A tryptophan stands out in the helical binding site of the chaperone protein TorD from Edwardsiella, where it meets both the first helix of a 70-residue minibinder and the loop that follows. All structures and binding effects here are computational predictions, not measurements.

Target sequence: MSAASPLTAQHYACLYAWLAGLFAHETDDAQLARLRSPDTQAWFALLRQLAPLRPALQCLQEALVALEARPDARLELAADFAGLFLLSQKRAALPYASCYQGETPRFRQAPCDEVQSLLQRAGMQLNADFHEPEDHLSIFLELLSHLSFASAEQPGQEDVLVPLRQRTLALLLEWLPEFNARCLRYDTFGFYAALSQLLLALVRLDANHRAA

Starting binder: MSDDDEASDAAYIAMLRGFPDAAIRMLRFVLKSVLENGSEEERERFRRSLRRIAARVPGNEELAELLRRV

Here is the predicted structure of the unmutated complex.
């Protein structure tokens, strides 16, 4: 494997799926407890060895320590999730590509149409329970998870899957830095800001390493 | 068993321990792909991998369910 990154395609696929879940739904008590578990902490220790990810993981650990000190941590995180990601307000970081399109065209089509095209070409169907537009952050991450896994497990499909994965990374990077900036600016609690920072660092690391 | 199989198993075991819900979701995608598009050899290879993984991550009911389906 390449000496440039210790993360395999399977690692990327799992990390994208993990982050997709955290941005798709409020974090419940079971998920909070798991983040503190020895097995998950061992993962964070491994990821911390990758210099580009280290600052975000430090912020995440600080947020987890702060959450442990709060008697109503889950309720505060639920309010934080709603204010950042659900409510259309000035201090939000709404997780949709369409929210970060300026007057300069960044996508060649409307963001939902671009993502729908990628889903079709990847052979994916959205979960029937998912009620958000197709340009939601979690859909980009589920798409990356699927494409990362499929390209590693189906070598006869690389000519199709690798370009789709590269396109998905590129489209996400058109708006993810601004999404992250808004999370950092408006999440006074710091948990989702740290997750957003980790995601951006992970996507940049992934985009800079072409071999898996 | 090949070195690639051991490396892949080890990655999945670490993921199942650290991020079990995400790892299970990924394995469900693999199961669907193998059942719909896989050859009998690919299906049997996946079954063997799941058995090896389940032996090293005991008590995961969702993983046991996947093994029963393949």
């Amino acid at each position: 494997m390449s000496a440039a990154s210790p993360l395999t395609a399977q690692h990327y696929a799992c990390l994208y799926a993990w982050l997709a879940g955290l941005f798709a739904h409020e974090t419940d008590d079971a998920q909070l407890a798991r983040l503190r578990s020895p097995d998950t902490q061992a993962w964070f220790a491994l990821l911390r060895q990758l210099a580009p990810l280290r600052p975000a993981l430090q912020c995440l650990q600080e947020a987890l320590v702060a959450l442990e000190a709060r008697p109503d941590a889950r309720l505060e995180l639920a309010a934080d999730f709603a204010g950042l990601f659900l409510l259309s307000q000035k201090r939000a970081a709404l997780p949709y590509a369409s929210c970060y399109q300026g007057e300069t065209p960044r996508f060649r089509q409307a963001p939902c149409d671009e993502v729908q095209s990628l889903l079709q070409r990847a052979g994916m169907q959205l979960n029937a329970d998912f009620h958000e537009p197709e340009d939601h952050l979690s859909i980009f991450l589920e798409l990356l998870s699927h494409l990362s896994f499929a390209s590693a497990e189906q070598p006869g499909q690389e000519d199709v899957l690798v370009p789709l994965r590269q396109r998905t990374l590129a489209l996400l990077l058109e708006w993810l830095p601004e999404f992250n900036a808004r999370c950092l600016r408006y999440d006074t609690f710091g948990f989702y800001a740290a997750l957003s920072q980790l995601l951006l660092a992970l996507v940049r690391l992934d985009a800079n390493h072409r071999a898996a | 068993m090949s070195d690639d199989d051991e490396a892949s198993d080890a990655a999945y075991i670490a993921m199942l321990r650290g991020f079990p819900d995400a790892a299970i979701r990924m394995l469900r995608f693999v199961l669907k792909s193998v059942l719909e598009n896989g050859s009998e050899e690919e299906r049997e290879r996946f079954r063997r991998s799941l058995r090896r993984i389940a032996a090293r991550v005991p008590g995961n009911e969702e993983l046991a369910e996947l093994l029963r389906r393949v």

The tryptophan is the target's Trp43. Each variant is compared with the template, the best design up to that point, and all replacements are in the binder.

## Pro20Asp and Met26Leu

In the second helix, Pro20 rests against the target's Arg34, and Met26 against its Ala13, Cys14 and Phe149. Replacing them with aspartate and leucine brings a large predicted loss. No reliable binding arrangement emerges, and the two effects cannot be separated.

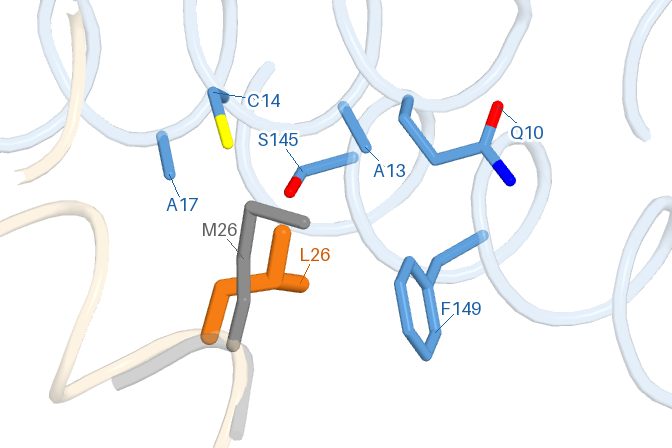
Met26Leu near the target's Ala13, Cys14 and Phe149, with the old side chain gray, the new one orange and target residues blue. Throughout, dashed lines are the polar contacts of just the one model drawn; a bond that most other predictions lack is treated as absent in the text.

## Ala22Trp and Arg25Asn

Ala22, also in the second helix, touches the target's Ala17 and Trp18. Arg25 forms a salt bridge with the target's Glu142 and a hydrogen bond to its Ala17 backbone. With tryptophan and asparagine in their places, the variant scores far below the template. Its placement is uncertain; added bulk, lost charge or both could be responsible.

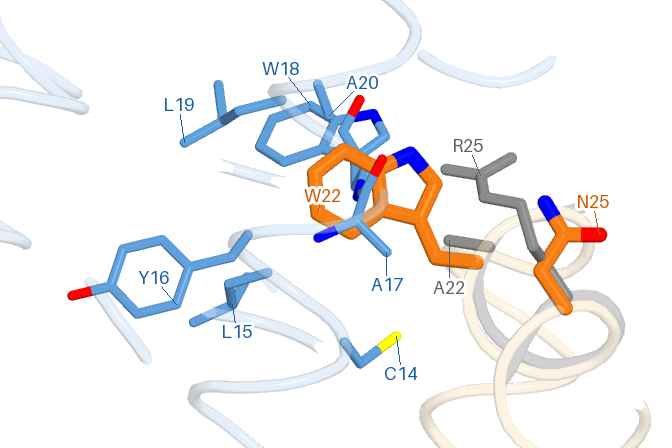
Ala22Trp and Arg25Asn, overlaid on the earlier design's pose, near the target's Ala17 and Trp18.

## Arg25Tyr

Tyrosine alone replaces Arg25, the partner of the target's Glu142 and Ala17. Computed binding goes down sharply, again without a dependable pose. Tyrosine cannot form a salt bridge, suggesting that this position needs arginine's charge or flexible reach.

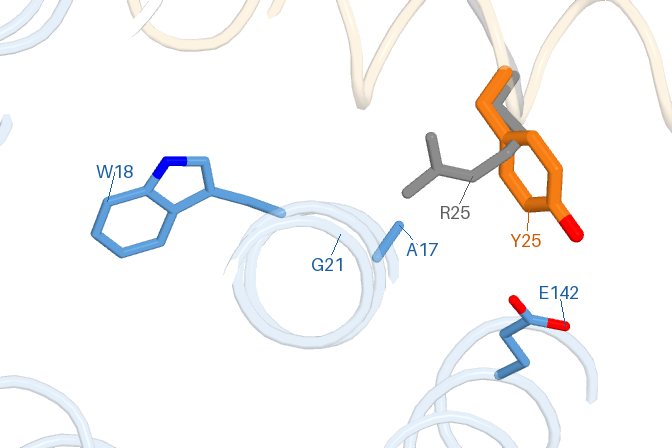
Arg25Tyr beside the target's Ala17 and Glu142.

## Val30Lys

Val30, farther along the second helix, lies against the target's Phe149. Lysine here is predicted to be beneficial, and this variant becomes the template. Lys30 still touches Phe149 and also reaches the target's Glu153, forming a salt bridge. Its hydrocarbon stem probably substitutes for valine while its charged tip adds an attraction.

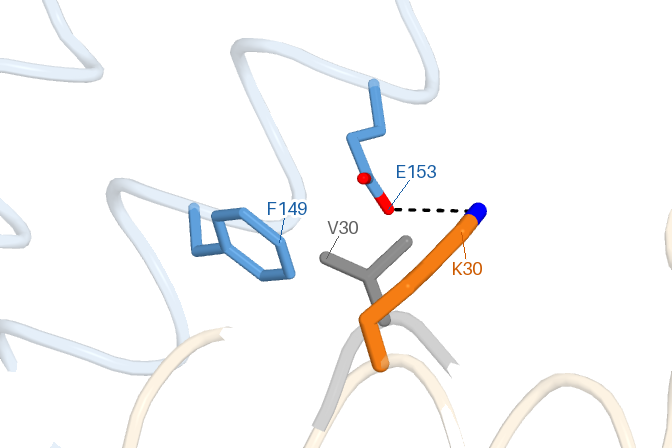
Val30Lys with the target's Phe149 and Glu153.

## Met15Leu and Phe29Trp

Met15 in the first helix contacts the target's Gln10, Cys14 and Trp43, while Phe29 in the second touches its Met124. Leucine and tryptophan together give a predicted gain, and both are carried forward. Leu15 keeps methionine's partners, and Trp29 lies on the target's His146 and Phe149. The binder's Ala14 and Ala22 also gain packing on the target's Trp43 and Cys14, respectively, while its Phe19 leaves the target's Thr40. Closer hydrophobic packing is plausible, but this variant cannot apportion the credit.

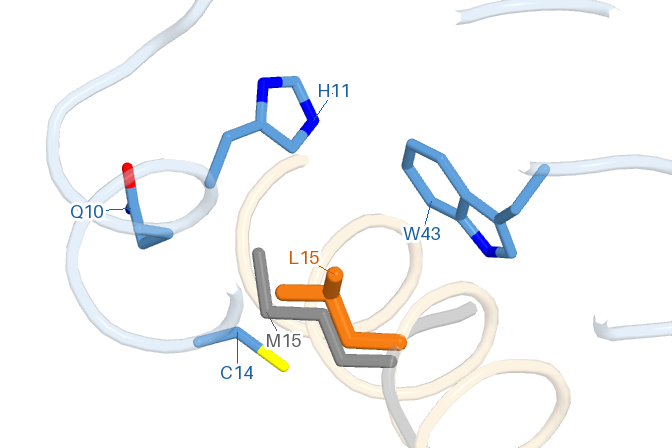
Met15Leu among the target's Gln10, His11, Cys14 and Trp43.

## Phe19Asn

From the loop between the first two helices, Phe19 nestles among the target's Cys14, Leu15, Trp18, Trp43 and Phe44. Asparagine is predicted to be strongly deleterious. The binder has no well-defined placement, probably because a small polar amide is a poor filling for this hydrophobic pocket.

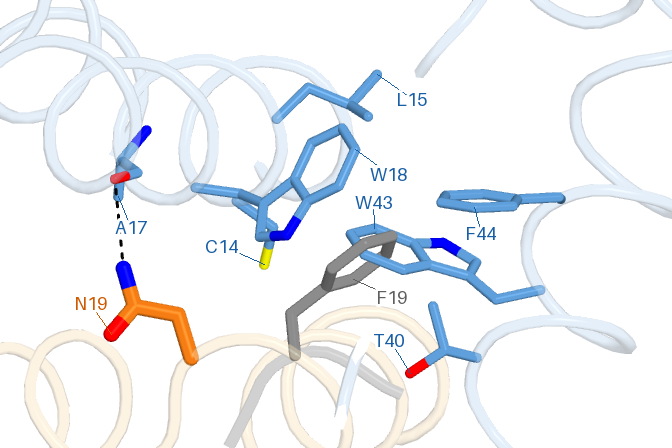
Phe19Asn near the target's Trp18, Trp43 and Phe44.

## Phe19Met

Methionine takes the place of Phe19 in the same aromatic-lined pocket. The predicted loss is large. Met19 retains the other pocket contacts but misses the target's Phe44, and the binder's Ala14, Leu15 and Ala22 each lose some packing. Hydrophobicity alone seems insufficient without the ring's shape.

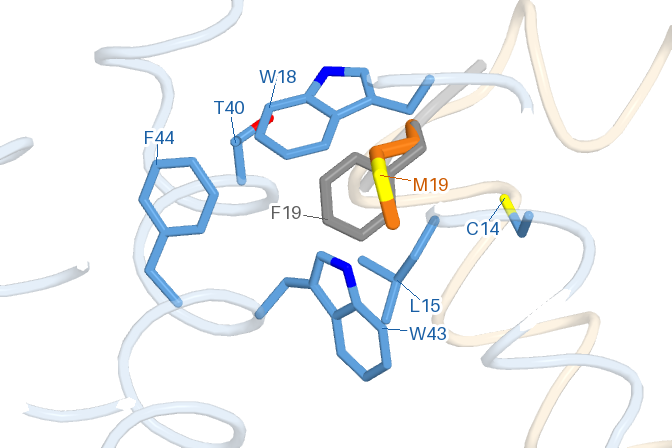
Phe19Met among the target's Leu15, Trp18, Trp43 and Phe44.

## Leu15Met and Phe19Met

Methionine replaces both the pocket residue Phe19 and the binder's Leu15, which touches the target's Gln10, Cys14 and Trp43. This variant scores below the template, though by less than Phe19Met alone. Met19 again misses the target's Phe44, but Met15 keeps the Gln10 contact, which may soften the loss in this setting.

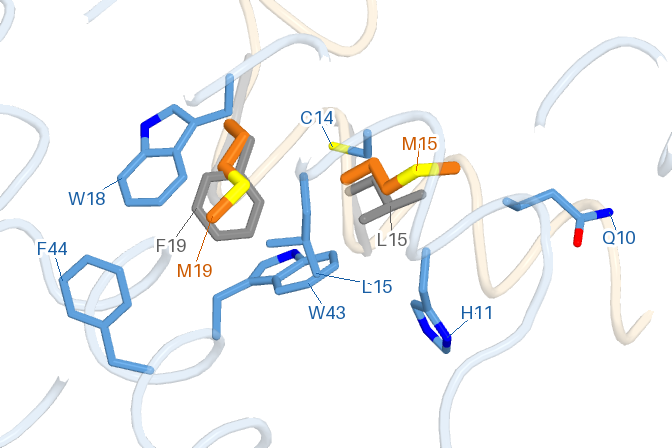
Leu15Met and Phe19Met near the target's Gln10, Cys14, Trp43 and Phe44.

## Met26Val

Valine shortens Met26, which spans the target's Ala13, Cys14 and Phe149. The replacement is predicted to be about neutral and is not retained. Val26 gives up Cys14, and the binder's Asp21 loses a salt bridge to the target's Arg34. New contacts from the first helix to the target's Gln10 and His11 may compensate.

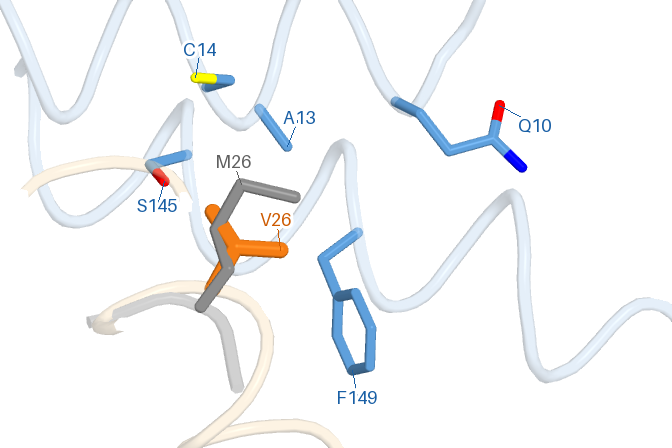
Met26Val near the target's Ala13, Cys14 and Phe149.

## Ala22Tyr

Tyrosine replaces Ala22, which now touches the target's Cys14, Ala17 and Trp18. Computed binding goes down steeply. Tyr22 loses Cys14, and the binder's Arg25 no longer hydrogen-bonds to the target's Ala17. The ring is probably too large for this close approach, consistent with the earlier variant containing Trp22.

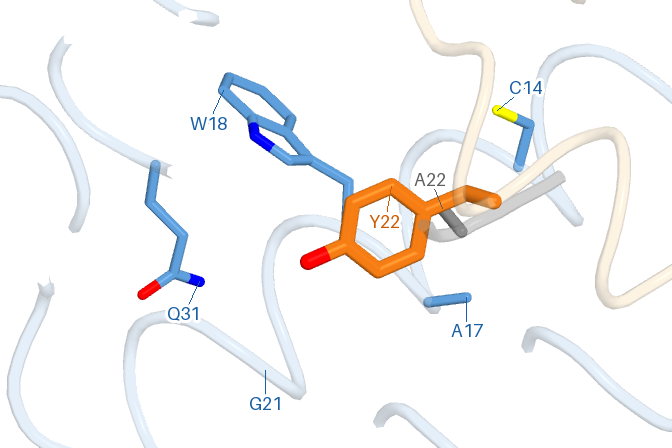
Ala22Tyr beside the target's Cys14, Ala17 and Trp18.

## Asp21Glu

Asp21, near the start of the second helix, pairs with the target's Arg34. Lengthening it to glutamate leaves computed binding essentially unchanged, so the template stands. Glu21 preserves the salt bridge and adds packing on Arg34, suggesting that either acid serves equally well.

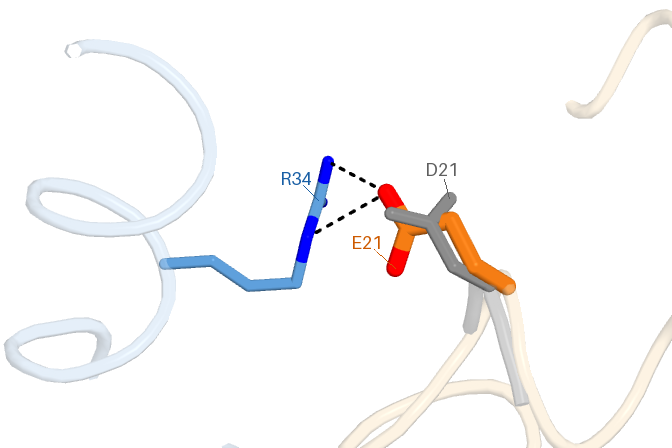
Asp21Glu with the target's Arg34.

## Met26Tyr

Tyrosine is placed where Met26 meets the target's Ala13, Cys14 and Phe149. The variant scores far below the template. Tyr26 keeps those partners, adds the target's Gln10 and hydrogen-bonds to its Glu153, but the binder's Phe19 loses Cys14. The added contacts do not explain the result; the bulky ring may disturb the seating of Phe19.

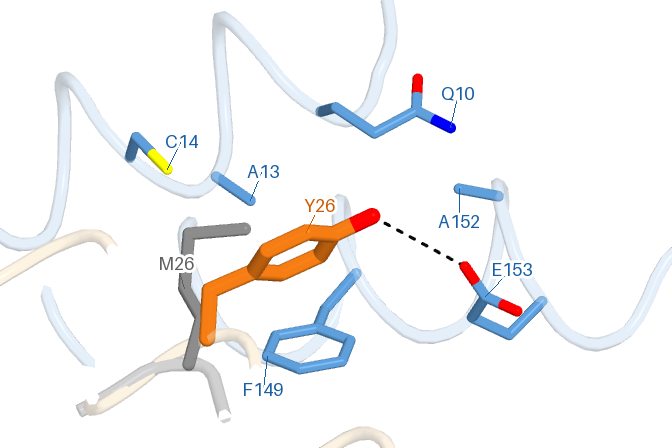
Met26Tyr among the target's Gln10, Ala13, Cys14, Phe149 and Glu153.

## Gly18Ser

Gly18 ends the first helix and makes a backbone hydrogen bond to the target's Thr40. Serine produces a predicted loss. The binder shifts, Ser18 bonds through its backbone to the target's Arg34 instead, and the binder's Ala14 loses its hydrogen bond and packing with the target's Trp43. Glycine's small size or backbone freedom probably permits the original fit.

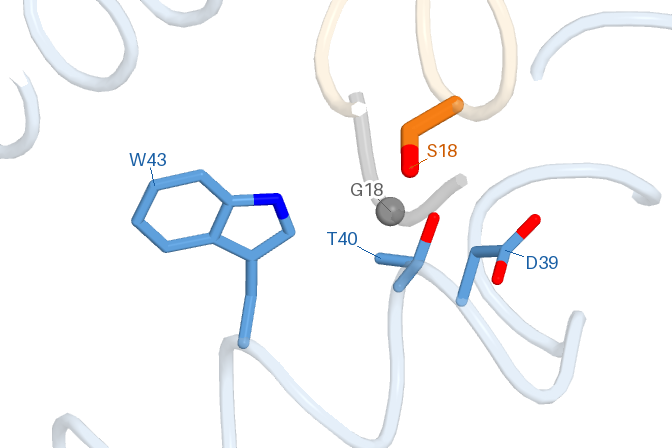
Gly18Ser near the target's Asp39, Thr40 and Trp43.

## Ala22Pro

Proline replaces Ala22 against the target's Cys14, Ala17 and Trp18. Computed binding goes up, making this the new template. Pro22 keeps the same partners, although the binder's Asp21 loses its salt bridge and Arg25 its hydrogen bond to the target's Ala17. The contacts alone do not account for the gain. Proline is compact and often suits a helix's first turn, so it may fit snugly while stiffening the backbone.

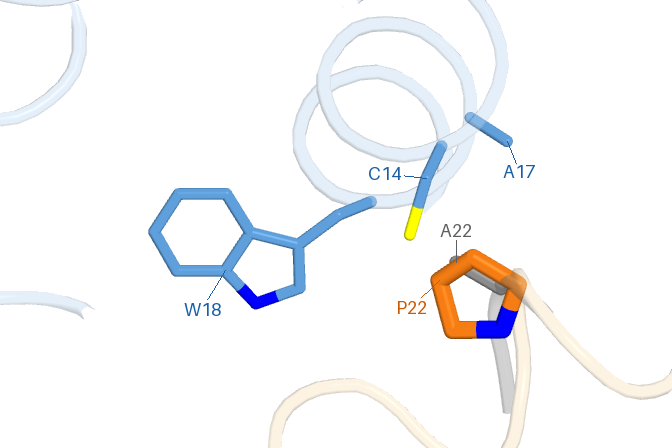
Ala22Pro against the target's Cys14, Ala17 and Trp18.

## Leu15Met

With Pro22 in place, methionine replaces the binder's Leu15, which contacts the target's Gln10, Cys14 and Trp43. The change is predicted to be strongly deleterious. Both Met15 and the binder's Met26 lose touch with Gln10. Branched leucine may hold this region better when Phe19 fills the pocket, although methionine softened the earlier loss alongside Met19.

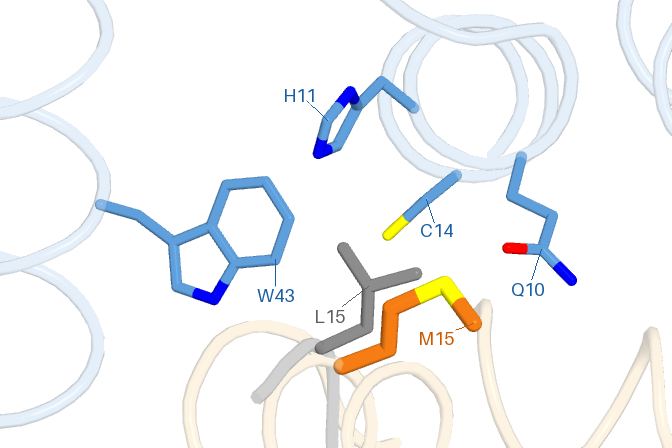
Leu15Met near the target's Gln10, Cys14 and Trp43.

## Leu15Met and Phe19Met with Pro22

Methionines again replace the binder's Leu15 and Phe19, both of which lie against the target's Cys14 and Trp43. A large predicted loss follows. Met19 misses the target's Phe44, while Met15 and the binder's Ala14 lose their packing on Trp43. The flexible chains apparently cover this aromatic surface less well.

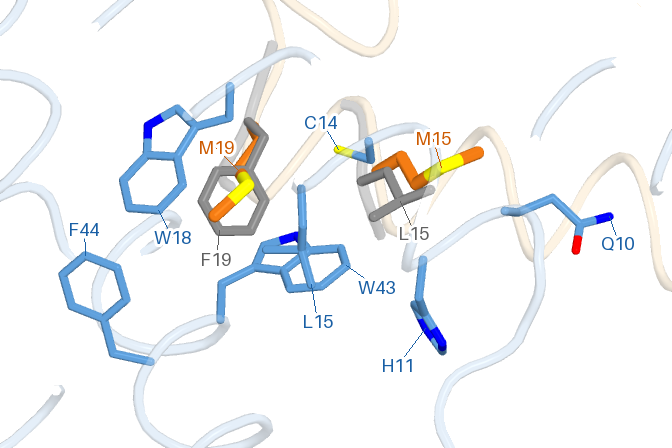
Leu15Met and Phe19Met near the target's Cys14, Trp18, Trp43 and Phe44.

## Final design and site preferences

The best design is the Ala22Pro variant, which also carries Met15Leu, Phe29Trp and Val30Lys. It scores far above the starting binder, and its interface is predicted with confidence.

Final binder: MSDDDEASDAAYIALLRGFPDPAIRMLRWKLKSVLENGSEEERERFRRSLRRIAARVPGNEELAELLRRV

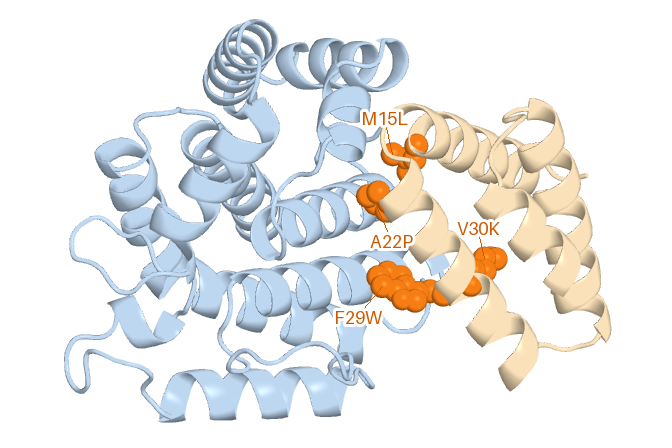
The final complex, with the target pale blue, the binder pale orange and side chains that differ from the start shown as orange spheres.

The predictions favor a hydrophobic center built on the binder's Phe19, seated among the target's Trp18, Trp43 and Phe44, with leucine beside it at binder position 15. They favor glycine at position 18, compact proline at 22, and a modest nonpolar side chain, methionine or valine, at 26. Trp29 covers the target's His146 and Phe149, though it is never tested alone.

At the edges, the predictions favor positive charges, with the binder's Arg25 facing the target's Glu142 and its Lys30 facing Glu153. Either acid is tolerated at position 21. They argue against asparagine or methionine at 19, serine at 18, and bulky aromatic replacements at 22, 25 or 26, even where these add contacts.